# Side-chain replacements in a minibinder against a Serratia DUF3024 protein

The starting design was a 64-residue, three-helix minibinder that sat with its middle helix against a DUF3024 domain-containing protein from Serratia liquefaciens.

Target sequence: MTFDKLELHEVKKEIEAFVEIIRPPKGFRKTLDVAYRIYDQSIEIFMIQPQGNSKTNELIERPTVKICRIREQQEWRVYCMRSTQKWALYEKTKTLVDALNVVRTDQHCCFFG

Starting binder: SEEERLLEEVLKMLEEMEKDPDPNSAKLRIHALAAMAKAKDSGKFPDKYERARKMYERLRRKAQ

A model of the two together, with the target as the first chain:
Amino acid sequence: MTFDKLELHEVKKEIEAFVEIIRPPKGFRKTLDVAYRIYDQSIEIFMIQPQGNSKTNELIERPTVKICRIREQQEWRVYCMRSTQKWALYEKTKTLVDALNVVRTDQHCCFFG
Amino acid sequence: SEEERLLEEVLKMLEEMEKDPDPNSAKLRIHALAAMAKAKDSGKFPDKYERARKMYERLRRKAQ
Repeated sequence: MTFDKLELHEVKKEIEAFVEIIRPPKGFRKTLDVAYRIYDQSIEIFMIQPQGNSKTNELIERPTVKICRIREQQEWRVYCMRSTQKWALYEKTKTLVDALNVVRTDQHCCFFG
Repeated sequence: SEEERLLEEVLKMLEEMEKDPDPNSAKLRIHALAAMAKAKDSGKFPDKYERARKMYERLRRKAQ
């Protein structure tokens, strides 16, 4: 717990807009989608997609981005998910918008594949 | 068919976005993956699957 009410509203608004832009069209979402969740001072973005080694159409949630508010340092920290299932710090930014731009750019192909 | 139309529409959008000097790379990657998944799930559009797969691979190679 650490986002105050106003900050949470702003954060939710920003992340909802970001996710909606990158989501596949509605007709594709049964086979692959993107969603988010907010908890504590963190935002997680995850893909909803078929399990890679399965022949079934079962969809699983795959966390790919974590964005943490570090109020004491006046910064945001962006993490990517490594194949080891560990979050690795990717970049620090001054604002949430800057953090989302880092994810949008995906310069090193570490957030969405 | 509706599936074929949706796939073609996304593939054309991806090909246009690829020409943008500053594209939304996350959108491109996710839509390419979604097109691959849709085409694979249907089993009917191997040419569109391959188009999406090649797009995804090009996007990965540009990530340097």

Binder helix 2 ran from the target's R104 and F112, past I22 and P24, to F28 and T31. Helix 1 also leaned on target F28, while helix 3 reached target C109 and the terminal G113. All structures and binding outcomes here are predictions, with no affinity measurements behind them.

Each variant was compared with the parent sequence, meaning the best design up to that point. Replacements always refer to the binder.

## V10L and N24S

This pair came out ahead in the prediction and became the parent sequence. In helix 1, L10 met target P25 and F28 as valine had, and its longer side chain may have filled that hydrophobic patch better. Loop residue 24 stayed against target R104. Binder H31 also gained contact with target R23 and a hydrogen bond to the I22 backbone. Neither replacement can be credited alone.

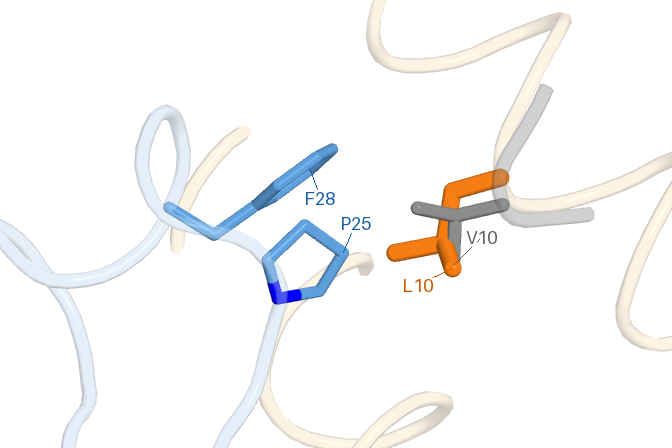
V10L beside target P25 and F28, with the old side chain gray, the new one orange and target residues blue. These views use one predicted model apiece and draw its polar contacts as dashes; the discussion ignores those that don't recur across predictions.

## L6I and R60L

The result was a predicted loss. In helix 1, I6 only grazed target F28, where leucine had sat firmly. In helix 3, L60 still reached target C109 and G113 but lost arginine's hydrogen bond to the G113 backbone, which an aliphatic side chain cannot make. Either change could have been responsible.

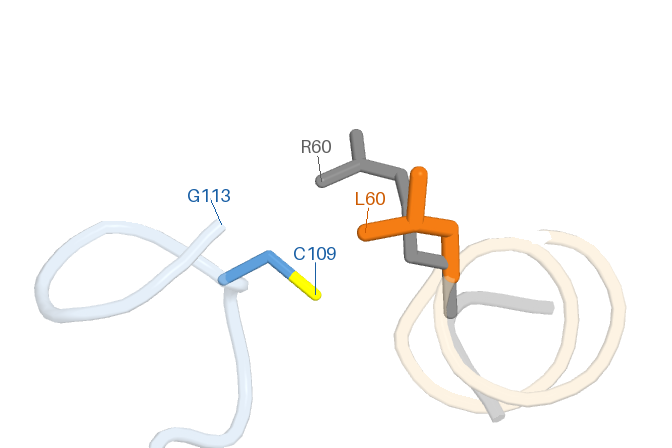
R60L with target C109 and G113.

## K27Y and K38R

These helix 2 replacements were predicted to weaken binding greatly. Y27 extended lysine's contact with target I22 to R23 and P25, but binder H31 lost its hold on I22 and R23, so the ring may have crowded its neighbor. R38 stayed against target F28 without lysine's hydrogen bond to the G27 backbone.

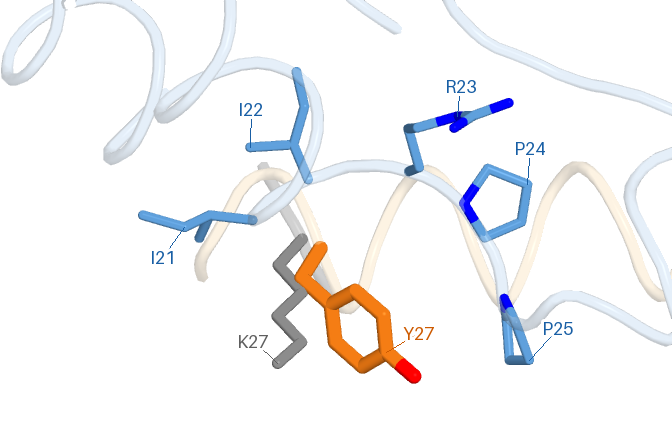
K27Y alongside the target stretch from I21 to P25.

## A37K and K38Y

This variant came out about level in the prediction, and the parent sequence stayed. K37, in helix 2, only brushed target T31 and Q49, much as alanine had brushed T31 and L32. Y38 gave up the hydrogen bond to target G27 but lay against both F28 and T31. Binder L7 and D41 lost their respective contacts with those same residues, so the gains and losses may have cancelled.

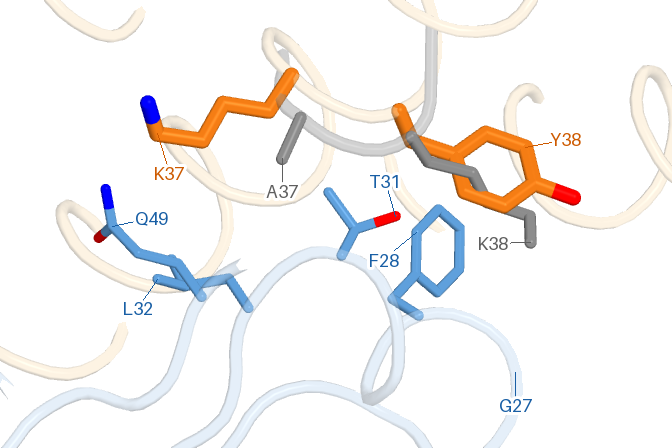
K38Y and A37K near target G27, F28, T31, L32 and Q49.

## A35I and Q64D

The pair came out behind in the prediction. Isoleucine at helix 2 position 35 got no more grip on target F28 than alanine had, and the terminal D64 lost glutamine's faint contact with target Q107. Elsewhere, binder L6 came away from F28 and H31 from target I22 and R23. Those indirect losses may have mattered more than the replaced residues' own contacts.

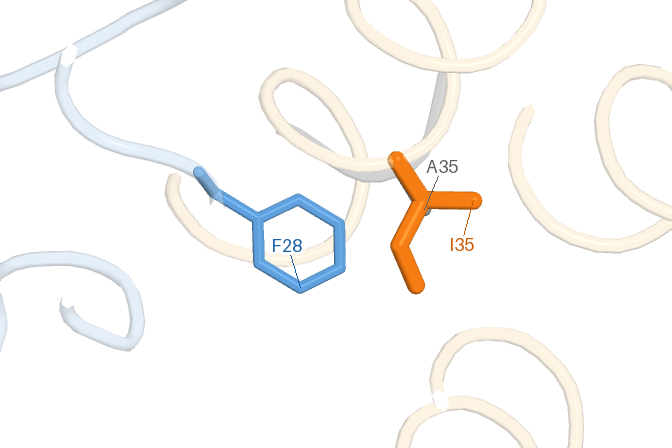
A35I next to target F28.

## I30Q and A37F

A large predicted loss followed. Binder I30, in helix 2, had nestled among target I22, V34 and F112. Glutamine kept I22 and F112 and exchanged V34 for M47, but it put an amide into hydrophobic surroundings, which probably carried a desolvation cost. F37 made fuller contact than alanine, reaching target T31, L32 and P50, yet binder K27 and H31 both lost touch with target I22.

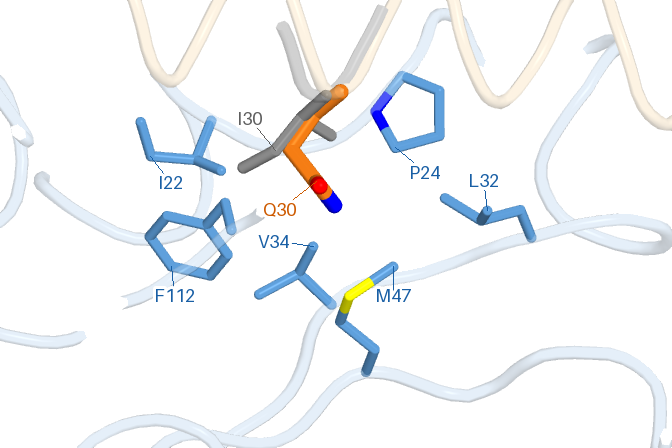
I30Q among target I22, P24, L32, V34, M47 and F112.

## A26M and A35P

These replacements were expected to hurt severely. The variant could not be placed reliably on the target, leaving no new contacts to read. Binder A26 had rested against target R104 and F112, close enough for a backbone-to-backbone hydrogen bond with R104, and methionine may not have fitted. Proline at 35, where alanine had only skimmed target F28, could equally have disrupted helix 2.

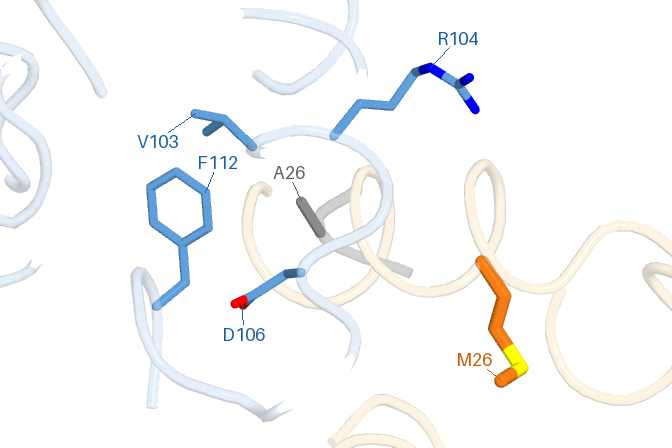
A26M with target V103, R104, D106 and F112, the variant overlaid on the earlier design's pose.

## A34V and A63Q

This variant fell far behind in the prediction. Binder V34 touched target P24, F28 and L32 just as alanine had, but binder L7 lost F28 and H31 lost target I22 and R23. The branched side chain may have nudged helix 2 out of a snug seat. Near the end of helix 3, Q63 kept only the Q107 part of alanine's light contact with target residues 106 to 109.

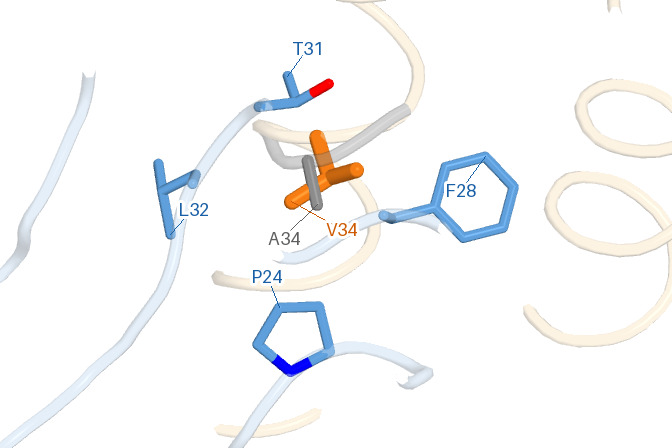
A34V facing target P24, F28, T31 and L32.

## A34N and Q64H

The prediction showed a large loss. No dependable binding arrangement emerged. Asparagine put a larger, polar group where binder A34 had faced the hydrophobic target residues P24, F28 and L32. That seems a likelier cause than histidine at the terminus, where glutamine had hardly reached target Q107, though the two were not separated.

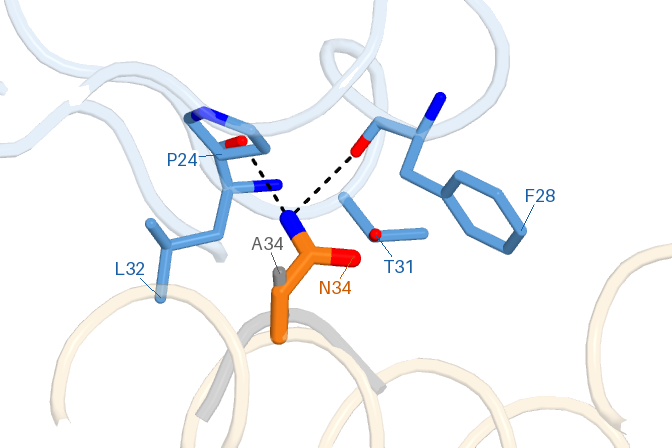
A34N with target P24, F28, T31 and L32.

## S24N and K38L

Together these were predicted to strengthen binding, and the variant became the parent sequence, still carrying V10L. The restored N24 touched target R104 as serine had. L38 gave up lysine's hydrogen bond to the target G27 backbone and kept the contact with F28, whose aromatic ring suits a nonpolar neighbor. Position 24 had now changed in both directions within improved variants, which hints that leucine supplied the gain without proving it.

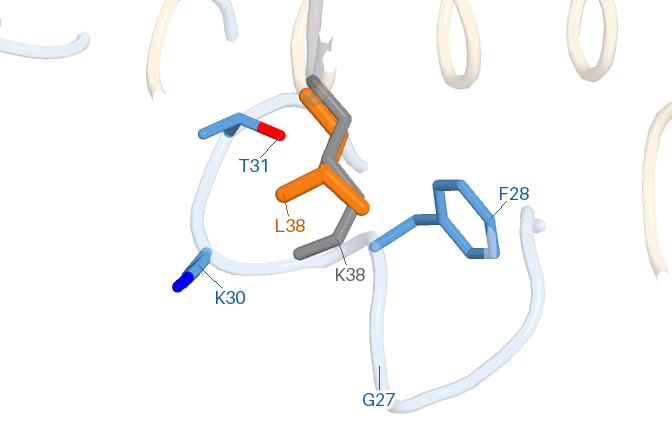
K38L beside target G27, F28, K30 and T31.

## A34V and L38F

The combination was expected to hurt. Binder V34 again kept alanine's partners, target P24, F28 and L32, while F38 met F28 as leucine had. However, binder A37 lost the contacts with target T31 and L32 that it made in the new parent sequence, and R29 lost a hydrogen bond to target G113. The added bulk may have lifted helix 2 slightly.

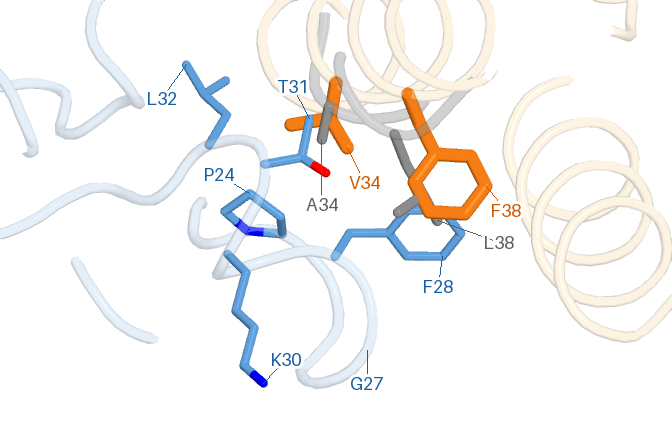
A34V and L38F with target P24, G27, F28, K30, T31 and L32.

## L33D and L38K

This pair gave a predicted loss. In helix 2, L33 had loosely bordered target L32, M47 and F112, and aspartate brought a charge up against the hydrophobic L32, probably a poor match. K38 recovered its hydrogen bond to target G27 and still touched F28. Even so, binder A37 came away from target T31 and L32, and D41 from T31.

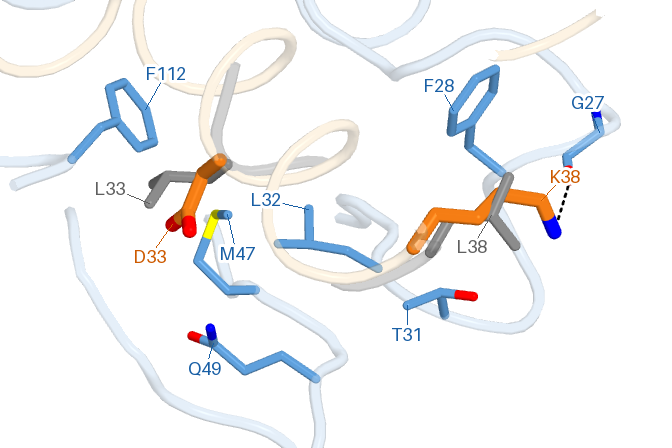
L38K and L33D near target G27, F28, T31, L32, M47, Q49 and F112.

## R29M and A37P

Binding was predicted to weaken sharply. Binder R29, in helix 2, had formed a salt bridge with target D106 and hydrogen bonds to the D106 and G113 backbones. Methionine lost all of these and simply lay against F112 and G113. P37 lost alanine's contacts with target T31 and L32 and may have bent the helix. New polar contacts from binder D22 and S25 around target R104 evidently did not compensate.

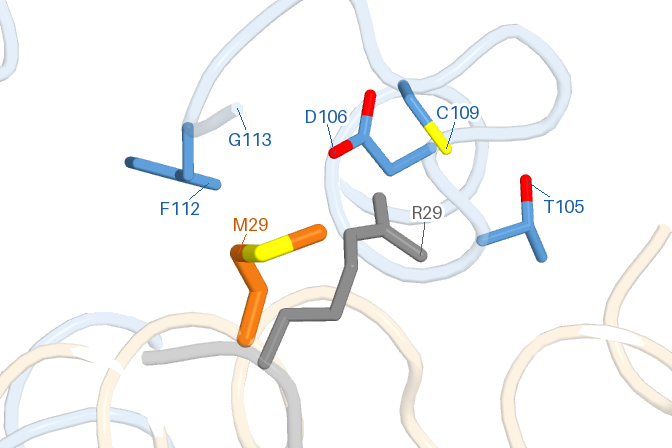
R29M with target T105, D106, C109, F112 and G113.

## L7V and A63R

The variant trailed the parent sequence in the prediction. Helix 1 position 7 was only marginally in touch with target F28 as either leucine or valine, and R63 found no lasting partner where alanine had skirted target D106, Q107 and C109. Binder R29 lost its hydrogen bond to target G113, and R60 its contact with C109. The small changes at the replaced positions explain little here.

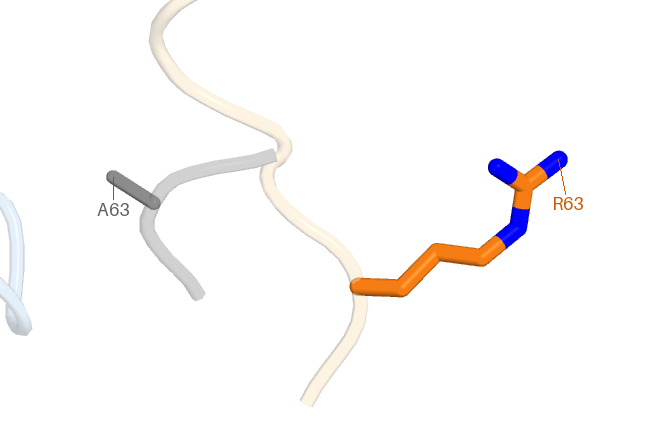
A63R, with the old binder overlaid on the new pose and no target residue close enough to draw.

## K27L and A34I

These two produced a large predicted loss. The position of the binder became too uncertain to assign contacts. Leucine replaced the lysine that had lain along target I22, and isoleucine had to fit where alanine met target P24, F28 and L32. Crowding at binder position 34 would agree with the valine and asparagine variants, although K27L may have contributed.

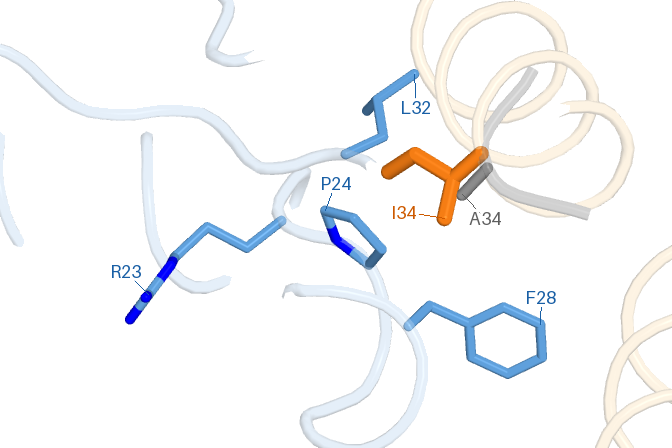
A34I with target R23, P24, F28 and L32, the variant overlaid on the earlier design's pose.

## K27N and L33F

This variant came out behind in the prediction. N27 preserved lysine's contact with target I22, and F33 settled against target L32 and Q49, more firmly engaged than leucine. Meanwhile, binder A26 lost its packing against target R104, R29 its hydrogen bond to the D106 backbone, and I30 its contact with target V34. The ring may have gained its contacts by displacing the first turns of helix 2.

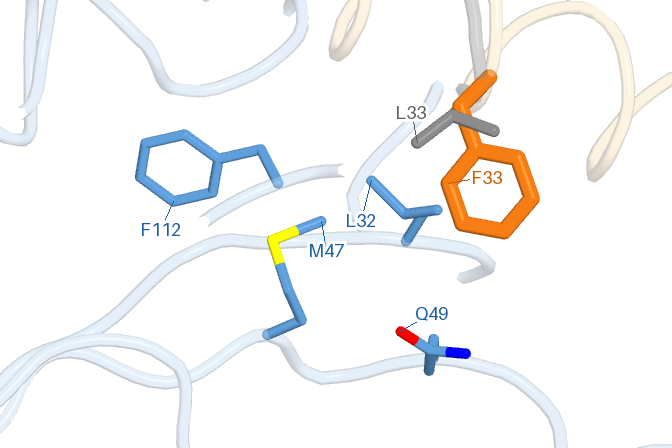
L33F among target L32, M47, Q49 and F112.

## The final design and what the target favors

The best design overall came from the S24N and K38L variant and differed from the start only by V10L and K38L. It was predicted to bind better than the starting design, with a confidently modelled interface.

Final binder: SEEERLLEELLKMLEEMEKDPDPNSAKLRIHALAAMALAKDSGKFPDKYERARKMYERLRRKAQ

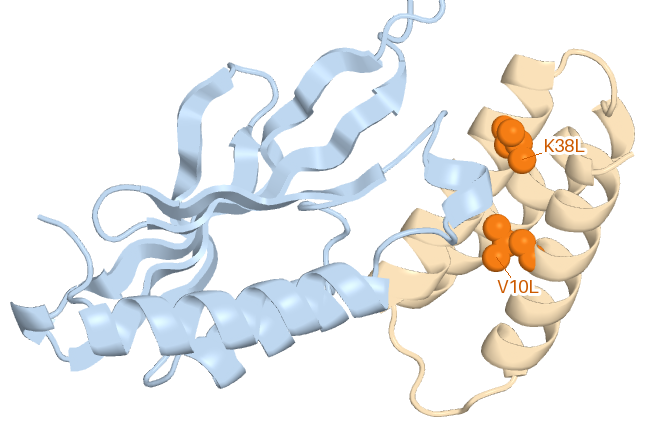
The whole final complex, with the target pale blue, the binder pale orange and the side chains that differ from the start as orange spheres.

The predictions favor a closely seated helix 2. Binder position 34 suited alanine against target P24, F28 and L32, as did position 26 against target R104 and F112. Between them, hydrophobic I30 reached target I22, V34 and F112. Around target F28, the preferred set was leucine at binder positions 6, 10 and 38.

The favored polar residues were binder R29 for target D106 and G113, R60 for the G113 backbone, and H31 for the I22 and R23 backbones. H31 was never replaced, but its contacts slipped in several variants predicted to be weaker.

The predictions argue against anything larger than alanine at binder position 34, proline within helix 2, polar groups at 30 or 33, and replacing K27. Bulky residues that added contacts often came with losses elsewhere. Since every variant carried two replacements, these single-position preferences remain inferences, best supported at position 34.